Designing a nanobody against a dictyostelid riboflavin kinase

This site on riboflavin kinase mixes exposed hydrophobic side chains with charges of both signs, so a binder has to cover the greasy parts without leaving polar groups buried and unpaired. All structures here are models, and the effects on binding are computed from them rather than measured.

Target sequence: MEIERGSFTPIEKLPLYFKGSVITGFGRGSKQLGIPTANLPVEELEEELKDIPIGVYYGWANVEGLENDNVYPMAMSIGWNPFYKNTKKTIEIHLIHHFERDFYGAELRAIGLGFIRPMCDFKTLEELVKAINDDIEYGKKCLEKPEFKKIKQDPFFINKQ

Starting nanobody: EVQLLESGGGLVQPGGSLRLSCAASGRLFLMINYAWFRQAPGKERELVSEITYDGSTNYADSVKGRFTISRDNSKNTLYLQMNSLKPEDTAVYYCNAIAYESDLWHDYWGQGTLVTVSS

Numbering runs sequentially along each chain, not by an antibody scheme. Substitutions always refer to the nanobody, and kinase residues are marked as the target's.

1. Y100T/E101G/L104I alters CDR3, where Y100 lies against target L128 and I132, E101 sits near the like-charged target D121, and L104 rests on target strand residues S77, G79, T90 and E92. Predicted binding trails that of the running best, still the starting nanobody. No reliable complex emerges; removing the aromatic ring may contribute, but the effects cannot be separated.

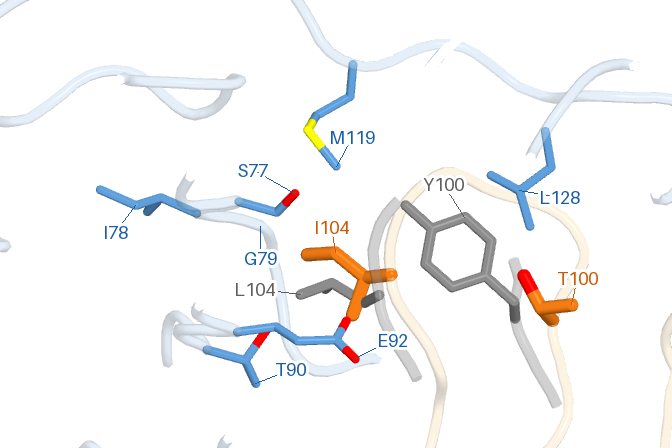
L104I and Y100T near target S77, E92 and L128, with old side chains gray, new ones orange and target residues blue. These views use one predicted model apiece and draw its polar contacts as dashes; the text goes by what most predictions agree on, which may be fewer bonds.

2. L30D/Y100F changes CDR1's L30, which lies along target F122 through L125, and removes the hydroxyl from Y100, beside target L128 and I132. In terms of predicted binding, this is a step backward. The pose is uncertain, though a carboxylate plausibly suits that largely nonpolar patch poorly.

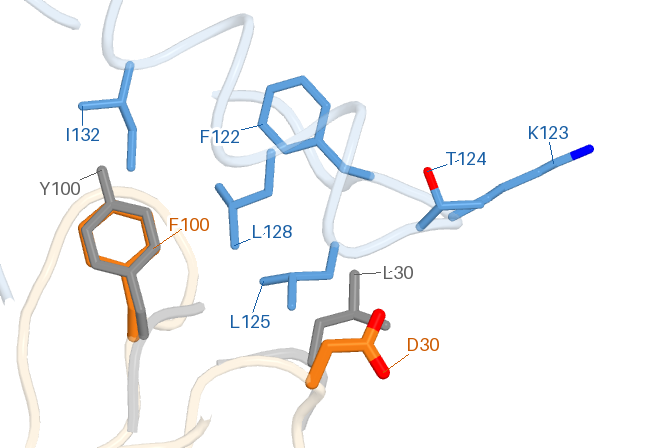
L30D and Y100F, laid onto the earlier pose, with target F122, L125 and L128.

3. L30E/Y100F/L104M revisits those positions and also changes L104, on the target's strands. Binding-wise, the variant is predicted to be impaired, again without a trustworthy pose. The longer acid offers no evident rescue, but Y100F is shared with design 2, so charge alone cannot be blamed.

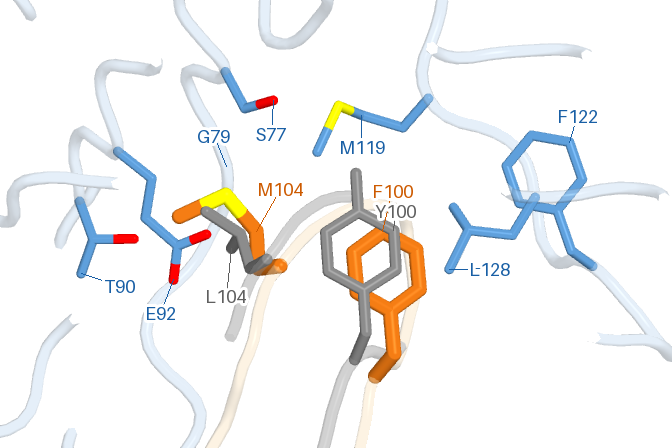
L104M and Y100F near target T90, E92 and L128.

4. I98E/S102G/D103T is confined to CDR3. I98 touches target R28, and S102 hydrogen-bonds to target D121. D103 contacts target V56, S77, M119 and C120 and forms a salt bridge with target R117, but sits near the target's acidic D135. Computed binding falls short of the running best. E98 might in principle pair with the arginine, but no dependable pose supports that.

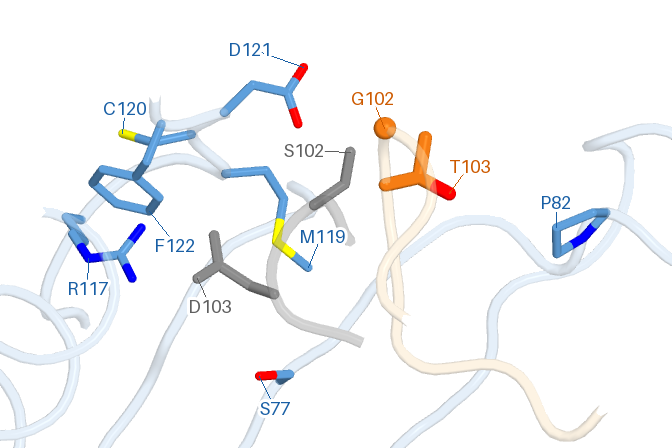
D103T and S102G, laid onto the earlier pose, with target S77, R117 and D121.

5. M31I/L104S replaces a CDR1 methionine touching target L125 and L128, along with the leucine over the target's strands. For predicted binding, it is a step down. The placement is unresolved; serine probably leaves much of the leucine's footprint uncovered, though M31I could also matter.

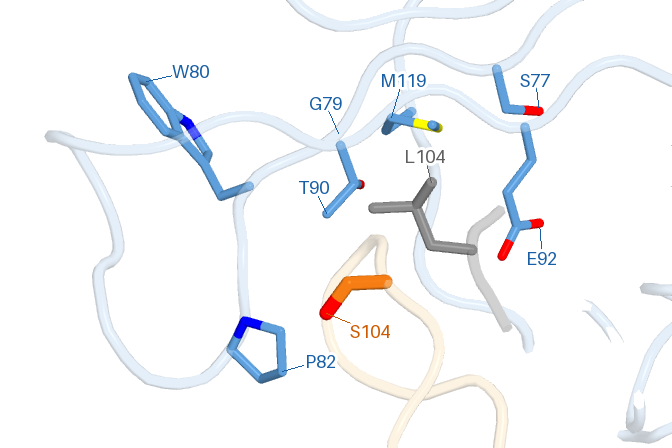
L104S near target S77, G79, T90 and E92.

6. S102G/D103T changes the serine bonded to target D121 and the aspartate paired with target R117, leaving I98 alone. Modelled binding is improved, and this becomes the running best. The pose shifts: G102 bonds to target D121 through its backbone, while T103 hydrogen-bonds to target S77 and touches target I132. Binder Y100 reaches target L33 and binder E101 pairs with target K85, although binder M31 loses its contacts. A neutral threonine may suit this partly hydrophobic spot better than an acid, but the two substitutions share the credit. The comparison also identifies I98E as the liability in design 4.

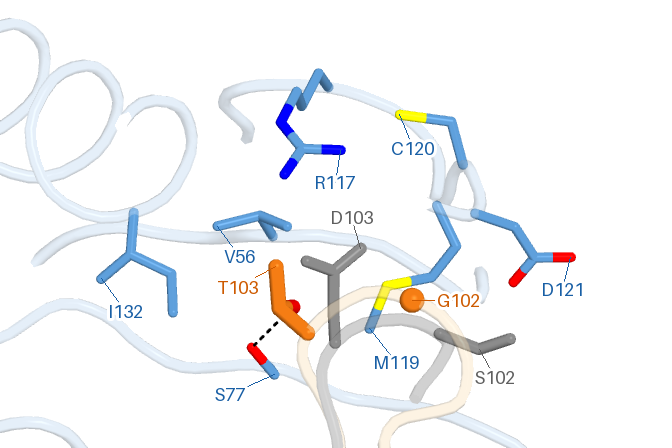
D103T and S102G near target S77, R117, D121 and I132.

7. L30I swaps the leucine now touching target T124, L125 and L128 for its isomer. Predicted binding trails that of the running best. I30 keeps those neighbours and adds target F122, but binder G102 loses its bond to target D121. Branching nearer the backbone may disturb the fit of the adjacent target loop.

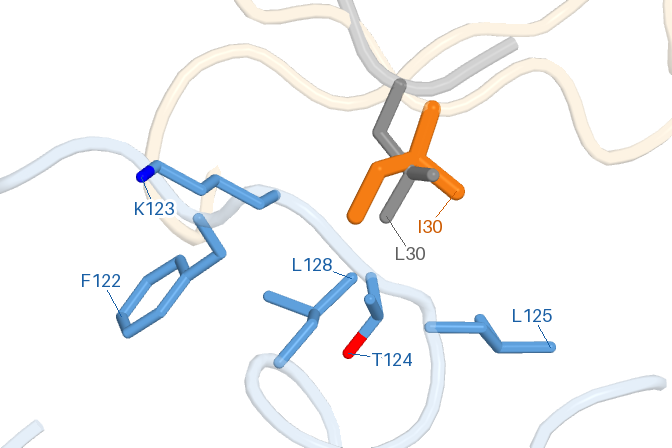
L30I beside target F122, T124, L125 and L128.

8. N96Y/T103N replaces two CDR3 hydrogen-bonding residues: N96, partnered with target R28, and T103, partnered with target S77. In predicted binding, this is a large step backward. No credible pose is found. Tyrosine may crowd the arginine, and asparagine lacks threonine's methyl group for target I132.

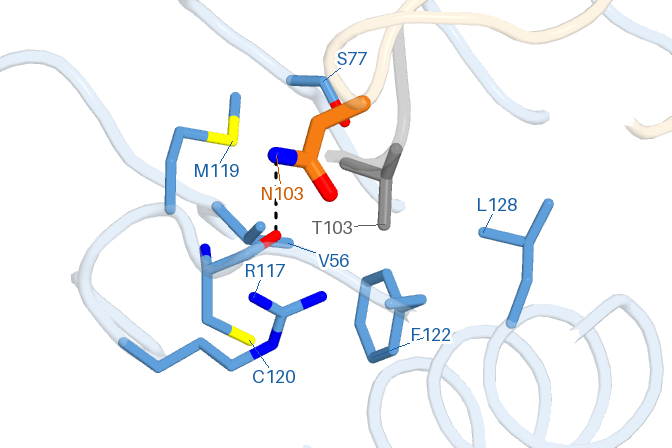
T103N near target S77, R117 and M119.

9. I32V/T52N/W105L spans all three CDRs. I32 touches target G29, T52 grazes target Q32, and W105 hydrogen-bonds to target E92 and lies against it. Binding is predicted to be severely impaired, and the complex cannot be placed reliably. Leucine has no counterpart to the indole NH, which makes W105L a suspect, though it is not tested alone.

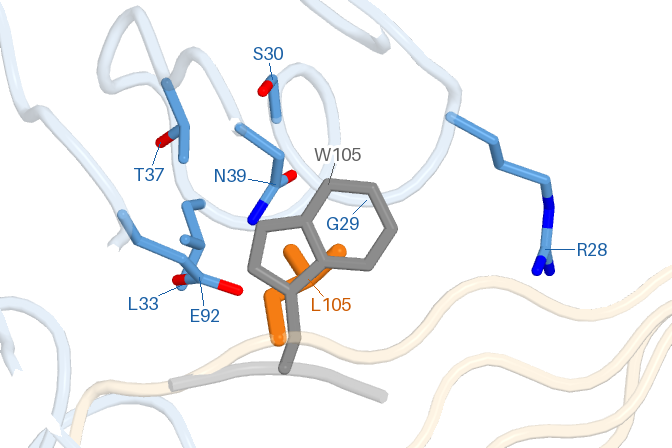
W105L near target G29, S30 and E92.

10. N33L changes a CDR1 asparagine resting against target R28. Predicted binding surpasses that of the running best, and the substitution is carried forward. L33 keeps that contact, and binder Y53 gains a hydrogen bond to the backbone of target L125. Leucine probably suits the aliphatic stem of the arginine better than an amide does.

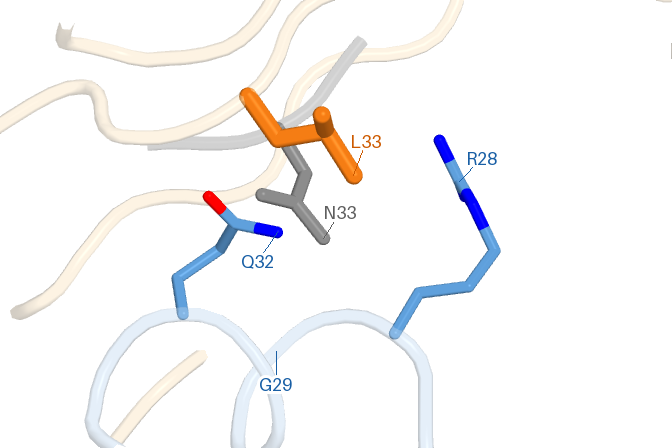
N33L beside target R28, G29 and Q32.

11. I32V shortens the CDR1 side chain touching target G29 and Q32. For computed binding, this is a setback. V32 only brushes target Q32 and L125, and binder Y53 loses its new hydrogen bond. With these neighbours, the missing carbon seems to loosen the fit.

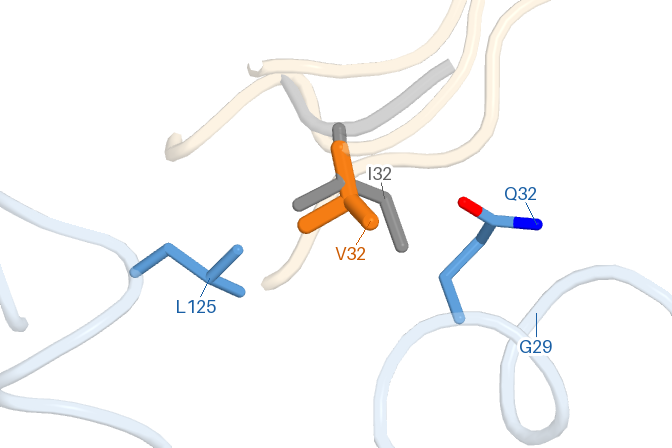
I32V near target G29, Q32 and L125.

12. L30I/N96D/E101T changes L30, against target T124 and L128; N96, bonded to target R28; and E101, paired with target K85. Binding-wise, the variant is predicted to be heavily impaired. D96 gains a salt bridge to target R28, but the pose shifts, I30 retains only target T124, and T101 merely skims target M119. Binder Y53 and Y100 lose their bonds to the target backbone, and binder R27 its pairing with target D121. The new ion pair apparently cannot repay those losses.

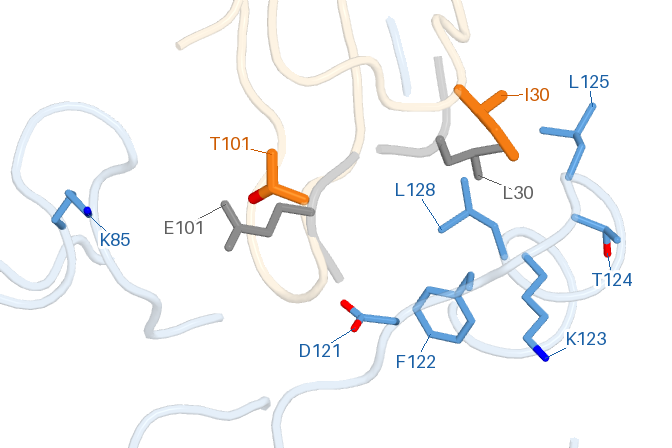
L30I and E101T with target K85, T124 and L128.

13. L30I/I32L/E101T repeats two of those substitutions and reshapes I32, which touches target G29 and Q32. Modelled binding falls far behind the running best. In a shifted pose, I30 spreads across target F122, T124, L125 and L128, L32 meets target G29 and L33, and T101 has no stable partner. Binder Y100 trades its bond to target G29 for one to target C120, and binder Y53 again loses its bond. Extra hydrophobic contact seems a poor exchange for the earlier alignment.

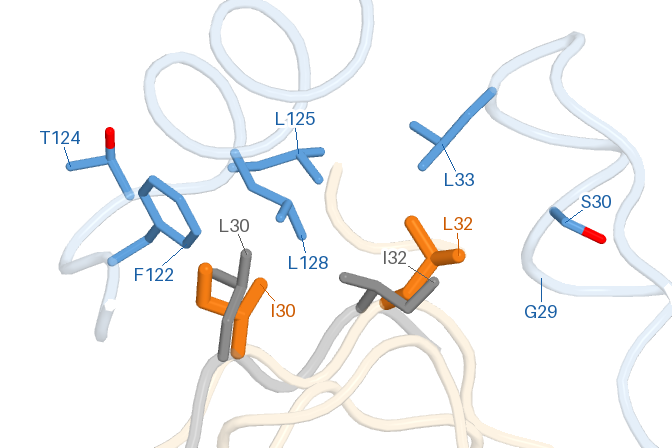
L30I and I32L with target G29, L33, F122 and L125.

14. I32V/T52N/H106F changes I32, against target G29 and Q32; CDR2's T52, also against target Q32; and CDR3's H106, against target P82. In terms of predicted binding, it is an improvement and becomes the running best. V32 touches target Q32, N52 hydrogen-bonds to it, and F106 nestles against target N81, P82, F83 and T90. Binder Y108 also reaches target F83, while binder E101 loses its salt bridge and binder W105 some contact with target E92. Since I32V alone is unfavorable, the gain likely comes from the new amide, the phenyl ring or the combination.

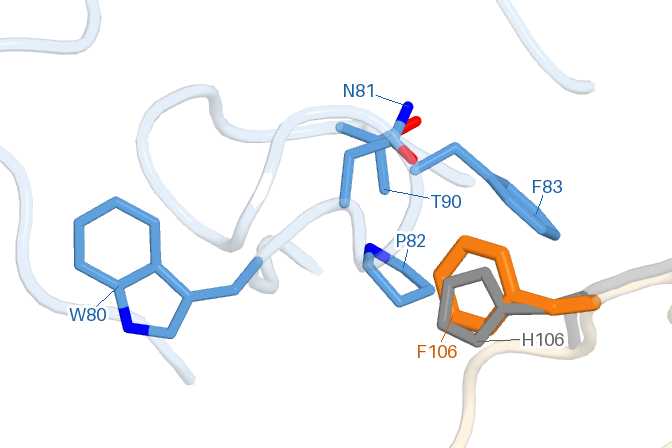
H106F beside target N81, P82, F83 and T90.

15. Y53E replaces the CDR2 tyrosine that lies against target L125 and bonds to its backbone. Predicted binding is impaired. E53 makes only glancing contact with target T124 and L125, and binder I98 and Y100 lose close contact with target G29. Despite small gains elsewhere, glutamate apparently cannot replace a ring that provides both nonpolar cover and a hydrogen bond.

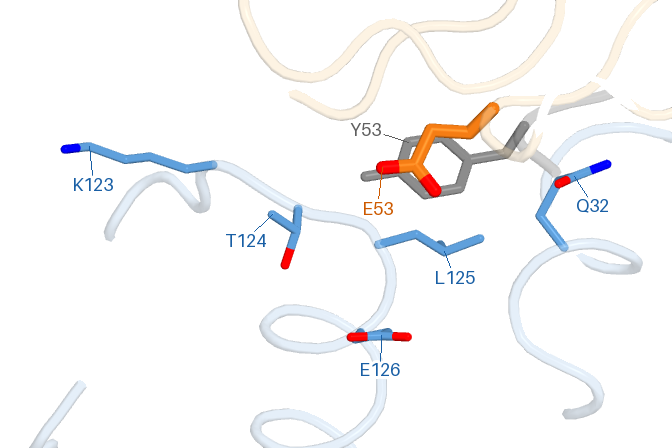
Y53E near target T124, L125 and E126.

The best overall is design 14, carrying I32V/N33L/T52N/S102G/D103T/H106F. Its interface is modelled with confidence, and its predicted binding is far better than the start's.

Final nanobody: EVQLLESGGGLVQPGGSLRLSCAASGRLFLMVLYAWFRQAPGKERELVSEINYDGSTNYADSVKGRFTISRDNSKNTLYLQMNSLKPEDTAVYYCNAIAYEGTLWFDYWGQGTLVTVSS

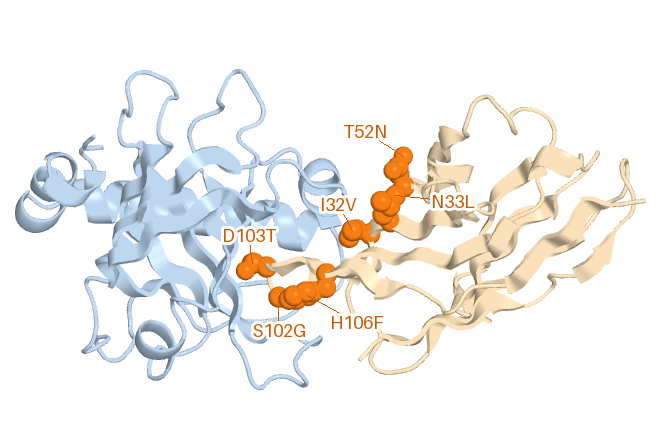
The final complex, with the target pale blue, the binder pale orange and side chains that differ from the start as orange spheres.

The predictions favor nonpolar cover anchored by well-placed hydrogen bonds. Target R28 is best served by binder L33 and I98 alongside it, with N96 and D107 as polar partners. The target's L125–I132 helix takes binder L30, Y53, Y100 and a small, neutral T103, with G102 bonding to the nearby target D121. Binder L104 and W105 cover the target's strands, an aromatic at 106 fits the target's P82–F83 loop, and an amide at 52 meets target Q32. Several of these preferences rest on combined substitutions.

The clearest things to avoid are glutamate at binder positions 53 and 98, isoleucine at 30, and shortening 32 on its own. Acids at 30 and replacements at 96, 100, 104 and 105 appear only in unfavorable combinations, so they are less certain liabilities. An added contact or salt bridge is not favored when it comes at the cost of the tyrosines' existing bonds to the target backbone.